Q: The target is the gamma subunit of a bacterial 2-oxoacid:ferredoxin oxidoreductase.

Its sequence is: MYQGVIMSGFGGQGIISAGILLAYAGMTDGKYVTFFPAYGAEMRGGTANCSVVISSEEIASPVVAYPDTLVVMNEPSLARFEASVRKGGLFLINSSLVAGKPKREDVKVQYIQANEIAEKMGTTKIANMVMIGAYSKLTGALSFEGLKKSLQKVFPRASQEIIDLDSEALKKGMEAV

The starting minibinder is: GMELQKRLFELAVEFYAATKKFLIFEGHGGKRFILRIQDDRYEFDLSDESVPDEEIIEEFEKALNLFLN

Backbone model:
Amino acid sequence: MYQGVIMSGFGGQGIISAGILLAYAGMTDGKYVTFFPAYGAEMRGGTANCSVVISSEEIASPVVAYPDTLVVMNEPSLARFEASVRKGGLFLINSSLVAGKPKREDVKVQYIQANEIAEKMGTTKIANMVMIGAYSKLTGALSFEGLKKSLQKVFPRASQEIIDLDSEALKKGMEAV
Amino acid sequence: GMELQKRLFELAVEFYAATKKFLIFEGHGGKRFILRIQDDRYEFDLSDESVPDEEIIEEFEKALNLFLN
Repeated sequence: MYQGVIMSGFGGQGIISAGILLAYAGMTDGKYVTFFPAYGAEMRGGTANCSVVISSEEIASPVVAYPDTLVVMNEPSLARFEASVRKGGLFLINSSLVAGKPKREDVKVQYIQANEIAEKMGTTKIANMVMIGAYSKLTGALSFEGLKKSLQKVFPRASQEIIDLDSEALKKGMEAV
Repeated sequence: GMELQKRLFELAVEFYAATKKFLIFEGHGGKRFILRIQDDRYEFDLSDESVPDEEIIEEFEKALNLFLN
């Protein structure tokens, strides 16, 4: 199994934290992982992205030049990364915030109204967890149990209430696909 | 081993949380852990059971501490 994923959106959407969770859960599931955040001064008020590789085999490079999955949290990220997705790859798009669709005809596309799902649970701040849950279900790269066990480790200062909310958001994302 | 690899990852996450300096890392089945900061690359052999985990953790923390300034 080999999954190169790019998750991209605005700062404040928990993109980097989501990438950290993906990598840690991969390790919890006994996989080889890489984590490569894209962050700079000019991106503080704009966009964030991270590249994660999850693999049953050793990984040659942490660079995800041709992702198997692109997780899109805003319109600019779709425009920026669309061309890089491999033929037969997956676009996982938060349709609450992204009205556009890929111009690609050689890919799979899944739309998730992640902010609407999150809002019904009390806050849109967990929309990133909804998207990770959907990612886990669609790709099989990570287990729900591995993700759930990793939450406290990735968010060590979060209350149990917040951890439980994140866990439920993962589950709702899995159920939505 | 894999438990040591997870511990090194936790230290990297704590470093990022404290400094906001990004790290690239590679976990290789509990056998190797590669840390990249800026242009520097550090590789940690996690497979030699004759080396106590605390020594590997100490060397990993020394590598992170080079970038606290």

A: Every structure and every verdict on binding here is predicted by computation, not measured.

Q: What happens with F22E, in a loop of the binder?

A: It comes out ahead in the prediction. Binder F22 rests against target P37 and A38, whereas the glutamate lies against target F36, and binder F9 gains a contact with target F35. Losing the bulky ring may let the binder settle differently along this target strand. The variant becomes the template, the design on which further swaps are made.

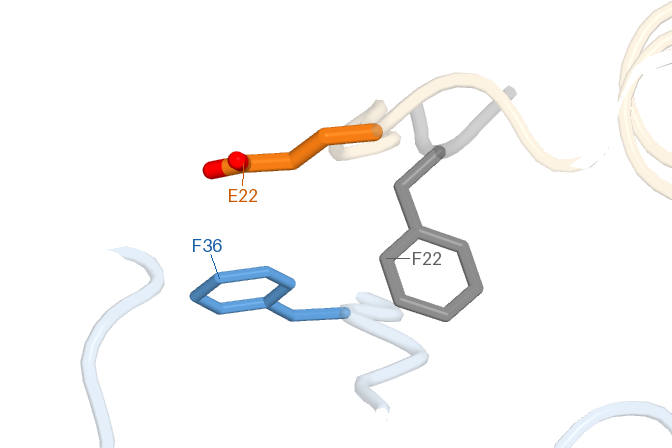
F22E near target F36, with the old binder laid onto the new pose, the old side chain in gray, the new in orange and target residues in blue. In every panel, a dashed line is a polar contact in that particular model; the text follows the consensus of the predictions, so the two can differ.

Q: And V13K, in the binder's first helix?

A: That is computed to be strongly unfavorable, so the template keeps V13. The valine makes a hydrophobic contact with target I20, while the lysine variant has no reliable placement on the target. A long, charged side chain probably suits this nonpolar spot poorly.

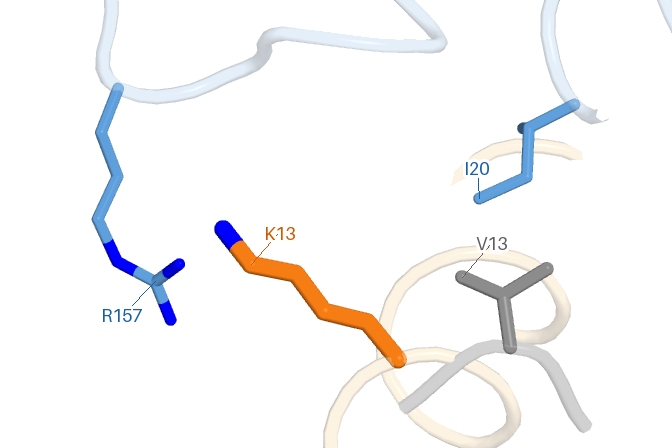
V13K with target I20 and R157, the variant laid onto the earlier design's pose.

Q: What about K6T in that helix, together with R32N in the second strand?

A: The pair falls far behind in the prediction and is dropped. In the template, binder K6 lies along target Y24, M27 and T28 and hydrogen-bonds to T28, while binder R32 forms a salt bridge with target E58. The variant's pose is too uncertain to interpret, and the loss cannot be assigned to either swap alone.

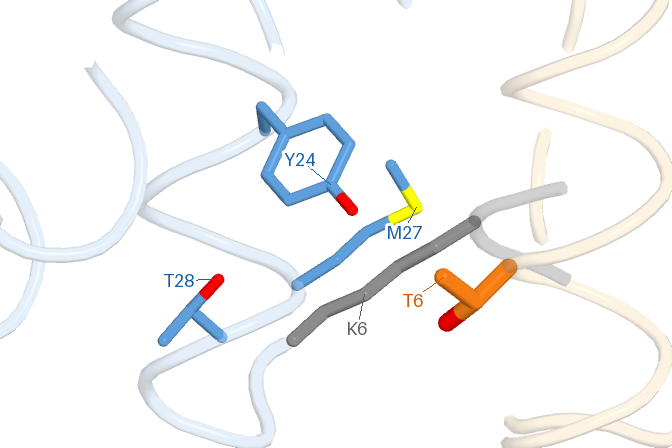
K6T beside target Y24, M27 and T28.

Q: How does H28E fare, in the binder's first strand?

A: It is computed to be very unfavorable, and the histidine stays. Binder H28 sits against target Y32, but no dependable pose emerges with glutamate. Target E58 is nearby, so repulsion between the two acids is a plausible cause.

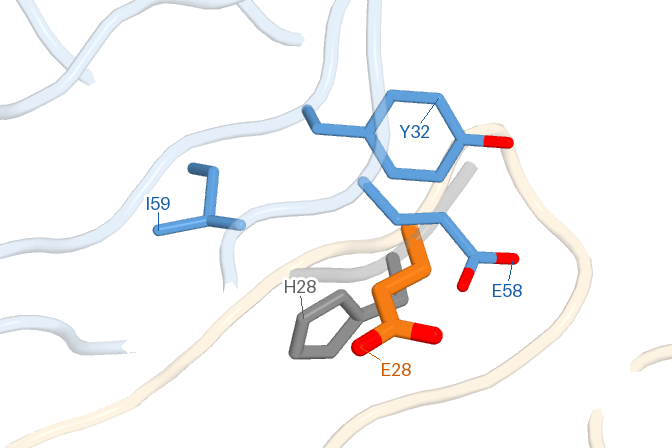
H28E with target Y32, E58 and I59.

Q: What does R32K do when paired with F67H, in the second helix?

A: This variant comes out far ahead in the prediction, and both swaps enter the template. Binder K32 gives up the arginine's salt bridge to target E58 and has no lasting target contact. Binder position 67 has none before or after. Elsewhere, binder K20 now meets target Y39. These contacts do not readily explain so large a gain, and neither swap can be credited separately.

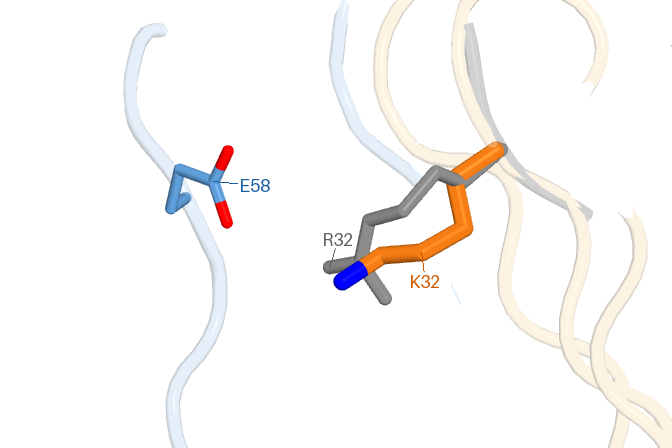
R32K and target E58.

Q: And H28E on this template?

A: Again it lands far behind in the prediction and is set aside. This time there is a pose to read: binder E28 still touches target Y32, as the histidine does, but its negative charge lies close to target E58. That supports the inference that repulsion is the problem.

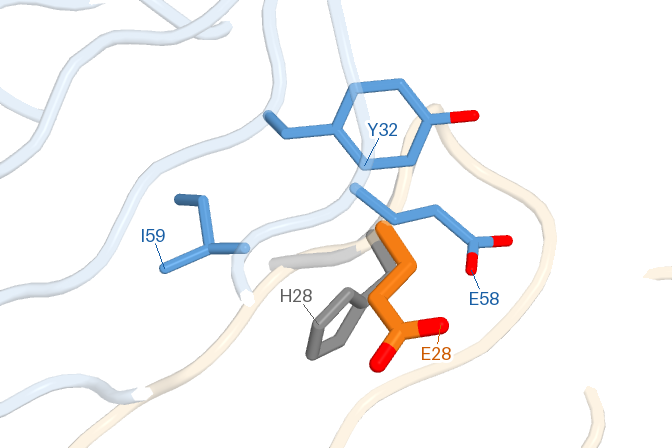
H28E in the K32 and H67 background, with target Y32, E58 and I59.

Q: What about its neighbor in the strand, with G27L?

A: The swap is computed to be highly unfavorable, so glycine remains. Binder G27 makes a backbone hydrogen bond with target V33. Leucine instead bonds to the backbone of target F35 and contacts M27, T34 and F35, while binder K6 loses both its contact and its hydrogen bond with target T28. Making room for a side chain seems to shift the strand pairing, at a cost the new contacts do not repay.

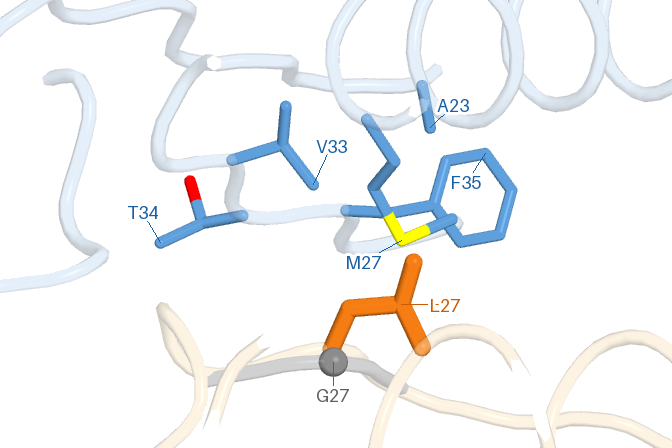
G27L among target A23, M27, V33, T34 and F35, with the old binder laid onto the new pose.

Q: How does K6A do on its own?

A: It comes out far behind in the prediction, and the template retains lysine. Alanine still touches target Y24 but cannot reach M27 or hydrogen-bond to T28. Binder M2 also loses its contact with target G30, and binder E10 no longer nestles against target Y24. The lysine's long stem and polar tip probably help seat this stretch of the binder helix.

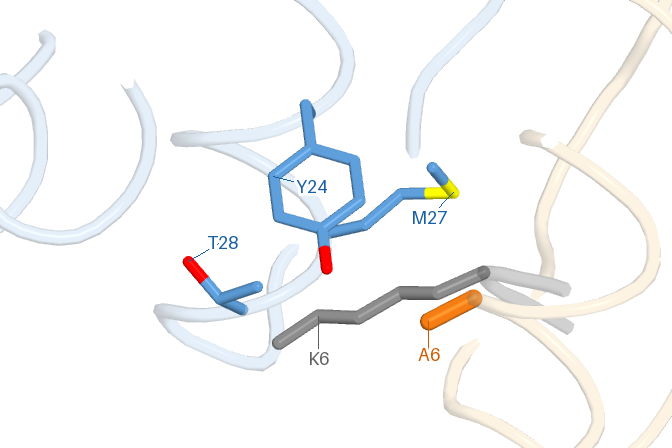
K6A next to target Y24, M27 and T28.

Q: What comes of F33V, in the binder's second strand?

A: It is computed to be favorable and joins the template. Neither phenylalanine nor valine keeps up a contact with the target here. Elsewhere, binder Y16 gains a contact with target I16 and binder H28 a hydrogen bond to target E58, while binder F25 stops leaning on target F35 but keeps their backbone bond. The effect may be indirect, through the binder's own packing, though the contacts do not establish a cause.

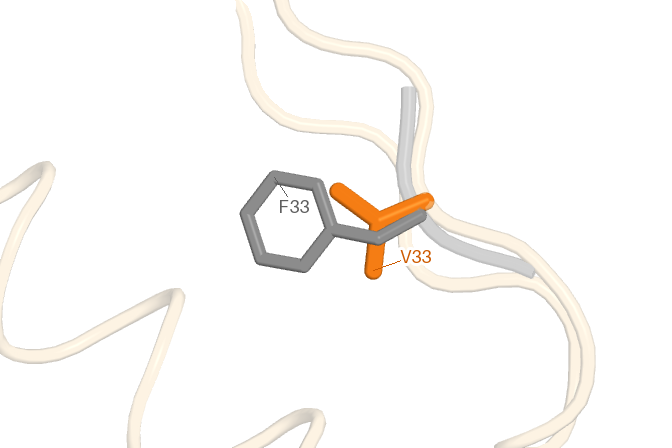
F33V, with no target residue close enough to be drawn.

Q: And E10W, back in the first helix?

A: The prediction is about level, so the template is unchanged. Binder E10 touches target Y24 and hydrogen-bonds to it, whereas tryptophan lies against target V154 and P156. Binder Y16 also loses target I16. The new hydrophobic contacts may roughly offset what is given up.

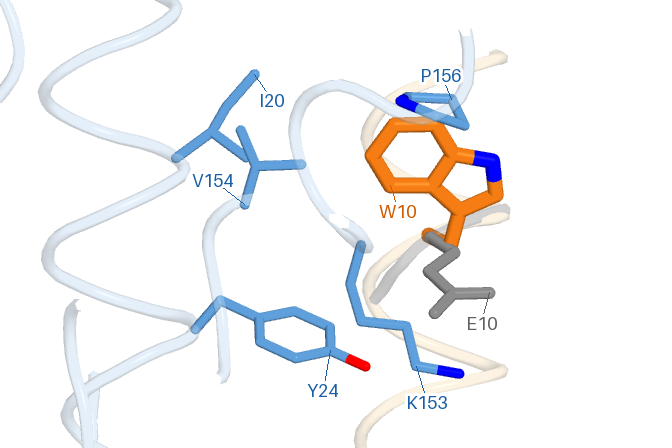
E10W with target I20, Y24, K153, V154 and P156.

Q: What does G29L do, in the loop after the first strand?

A: It is computed to be roughly neutral and is not carried forward. Binder G29 only grazes target Y32. Leucine rests against both K31 and Y32 of the target, but the hydrogen bond from binder H28 to target E58 disappears. Covering more surface here brings no net predicted benefit.

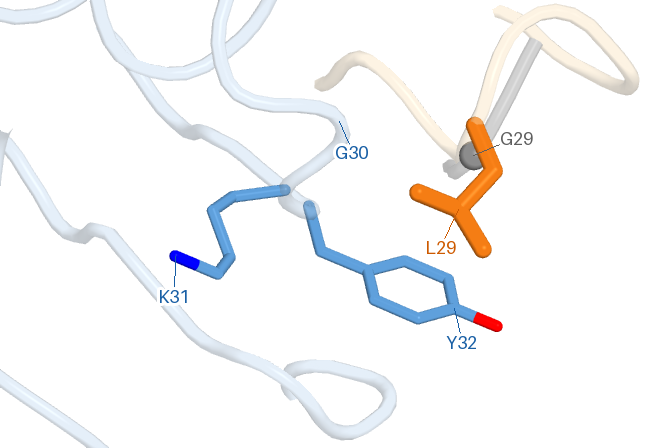
G29L beside target G30, K31 and Y32.

Q: How about Q5Y and K6I together, in the first helix?

A: The prediction puts them far behind, and neither is kept. Binder Y5 preserves the glutamine's contact with target M27 and adds a hydrogen bond to the backbone of target K31. Binder I6, however, touches only target Y24, losing M27 and T28. Binder M2 comes away from target M27 and G30, although binder F25 picks up M27. The resemblance to K6A points toward position 6, but the tyrosine's part is not isolated.

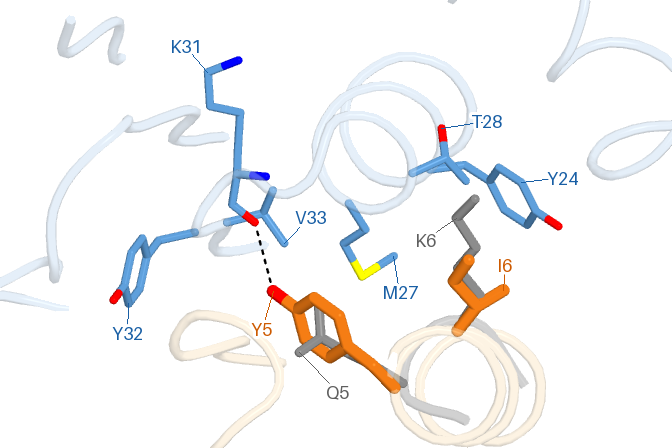
Q5Y and K6I with target Y24, M27, T28, K31, Y32 and V33.

Q: What about F9I in that helix with F25I in the first strand?

A: Together they are computed to be strongly unfavorable, so both phenylalanines stay. Binder F9 spans a hydrophobic patch formed by target I20, A23, Y24, M27 and F35, and binder F25 pairs its backbone with target F35. The variant cannot be placed with any certainty. Isoleucine may be too short to fill the space of an aromatic ring, though either swap or both could be responsible.

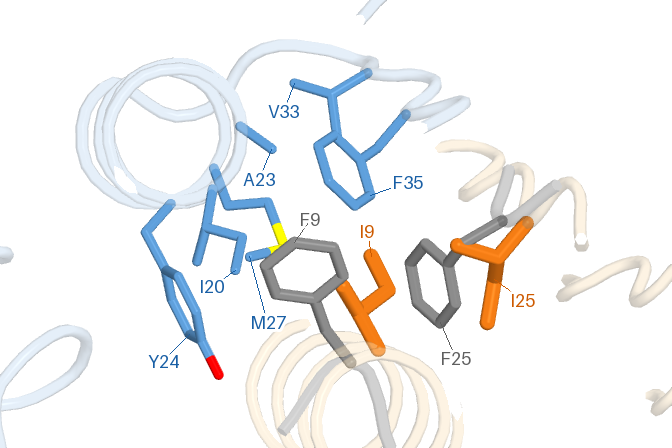
F9I and F25I among target I20, A23, Y24, M27, V33 and F35.

Q: And K6Q?

A: It comes out about even in the prediction, and lysine stays in the template. Like lysine, glutamine lies along target Y24 and M27 and hydrogen-bonds to T28. It also bonds to the backbone of target Y24. Set beside the variants carrying alanine, threonine or isoleucine, this suggests that binder position 6 needs reach and a hydrogen-bonding tip more than a positive charge.

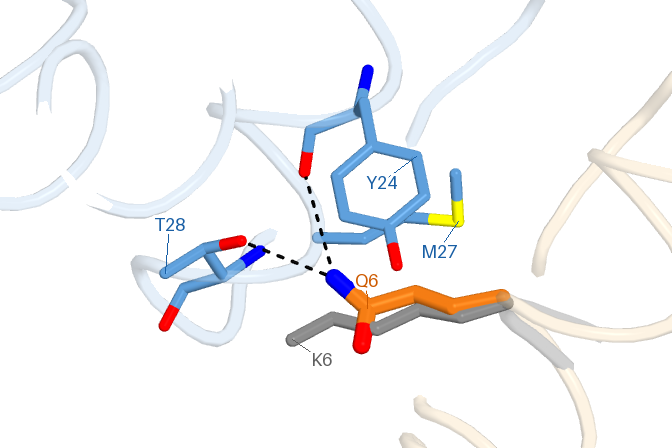
K6Q alongside target Y24, M27 and T28.

Q: How does G29M compare?

A: The computed result is essentially a tie, which leaves the template as it is. Where glycine just brushes target Y32, methionine contacts target G30, K31 and Y32. Meanwhile binder Y16 loses target I16, and binder H28 loses its bond to target E58. As with leucine, the loop accepts a larger side chain without gaining from it.

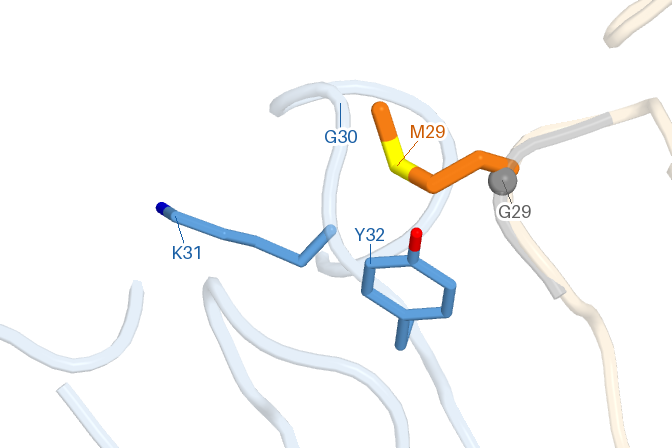
G29M with target G30, K31 and Y32.

Q: What happens with L23I and F25V, both in the first strand?

A: This variant ends up far behind in the prediction and is discarded. Binder L23 only skims target F35, F36 and P37, binder F25 supplies a backbone bond to target F35, and the variant yields no trustworthy pose. Valine could in principle make the same backbone bond, so the ring may matter for the binder's own shape. Both variants that replace F25 carry a second swap, however, so that remains tentative.

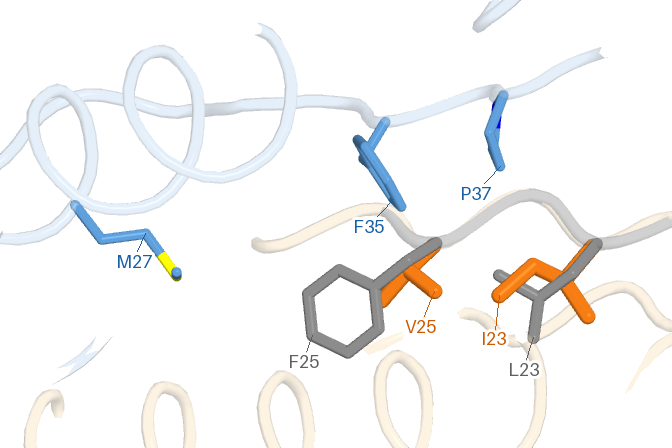
L23I and F25V near target M27, F35 and P37.

Q: And V13A?

A: It is computed to be unfavorable, though less so than V13K, and valine is retained. Both valine and alanine touch target I20, so the contact partner alone does not explain the loss. Alanine presumably covers that hydrophobic side chain less fully.

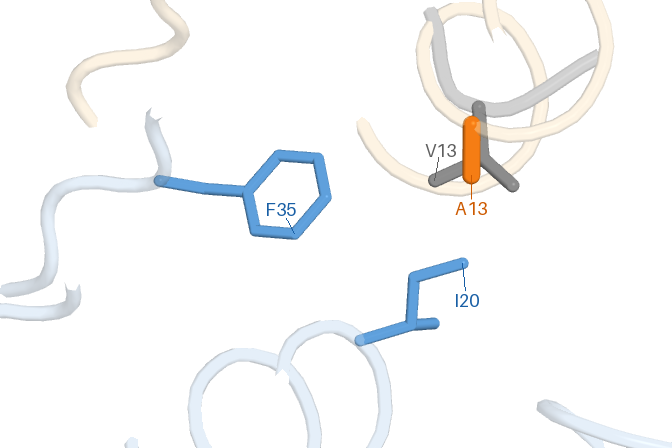
V13A with target I20 and F35.

Q: Which design ranks highest overall?

A: The template carrying F22E, R32K, F33V and F67H. It comes out far ahead of the start in the prediction, and its interface is modelled with confidence.

Its sequence is: GMELQKRLFELAVEFYAATKKELIFEGHGGKKVILRIQDDRYEFDLSDESVPDEEIIEEFEKALNLHLN

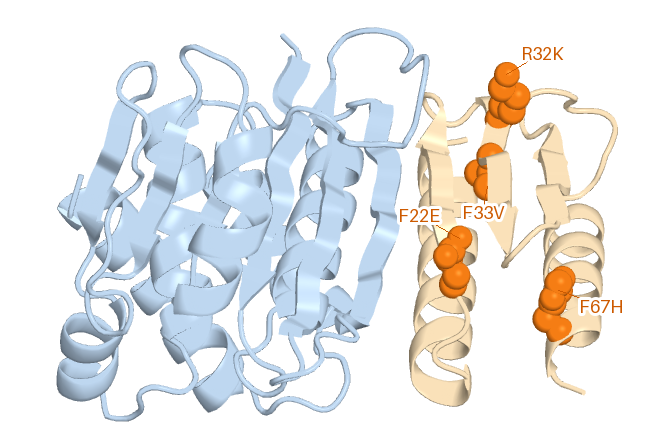
The whole final complex, with the target in pale blue, the binder in pale orange and the side chains that differ from the start as orange spheres.

Q: So what does this target want from a binder?

A: The predictions favor a helix covering the target's hydrophobic patch around I20, A23, Y24 and M27, beside a strand whose backbone pairs with target V33 and F35. On the binder helix, they favor a long hydrogen-bonding side chain at position 6, lysine or glutamine, to reach target T28. At binder position 13, valine does better against target I20 than smaller alanine or charged lysine. On the binder strand, they favor glycine at 27 and histidine at 28. Keeping phenylalanine at binder positions 9 and 25 also looks preferable, although that rests on paired swaps.

Elsewhere in the binder, the predictions prefer glutamate at 22 and valine at 33 over phenylalanine, and K32 with H67 as a pair, while positions 10 and 29 tolerate the larger residues tried. The changes they disfavor are shortening the side chain at 6, shrinking or charging 13, adding bulk at 27, and placing an acid at 28 beside target E58.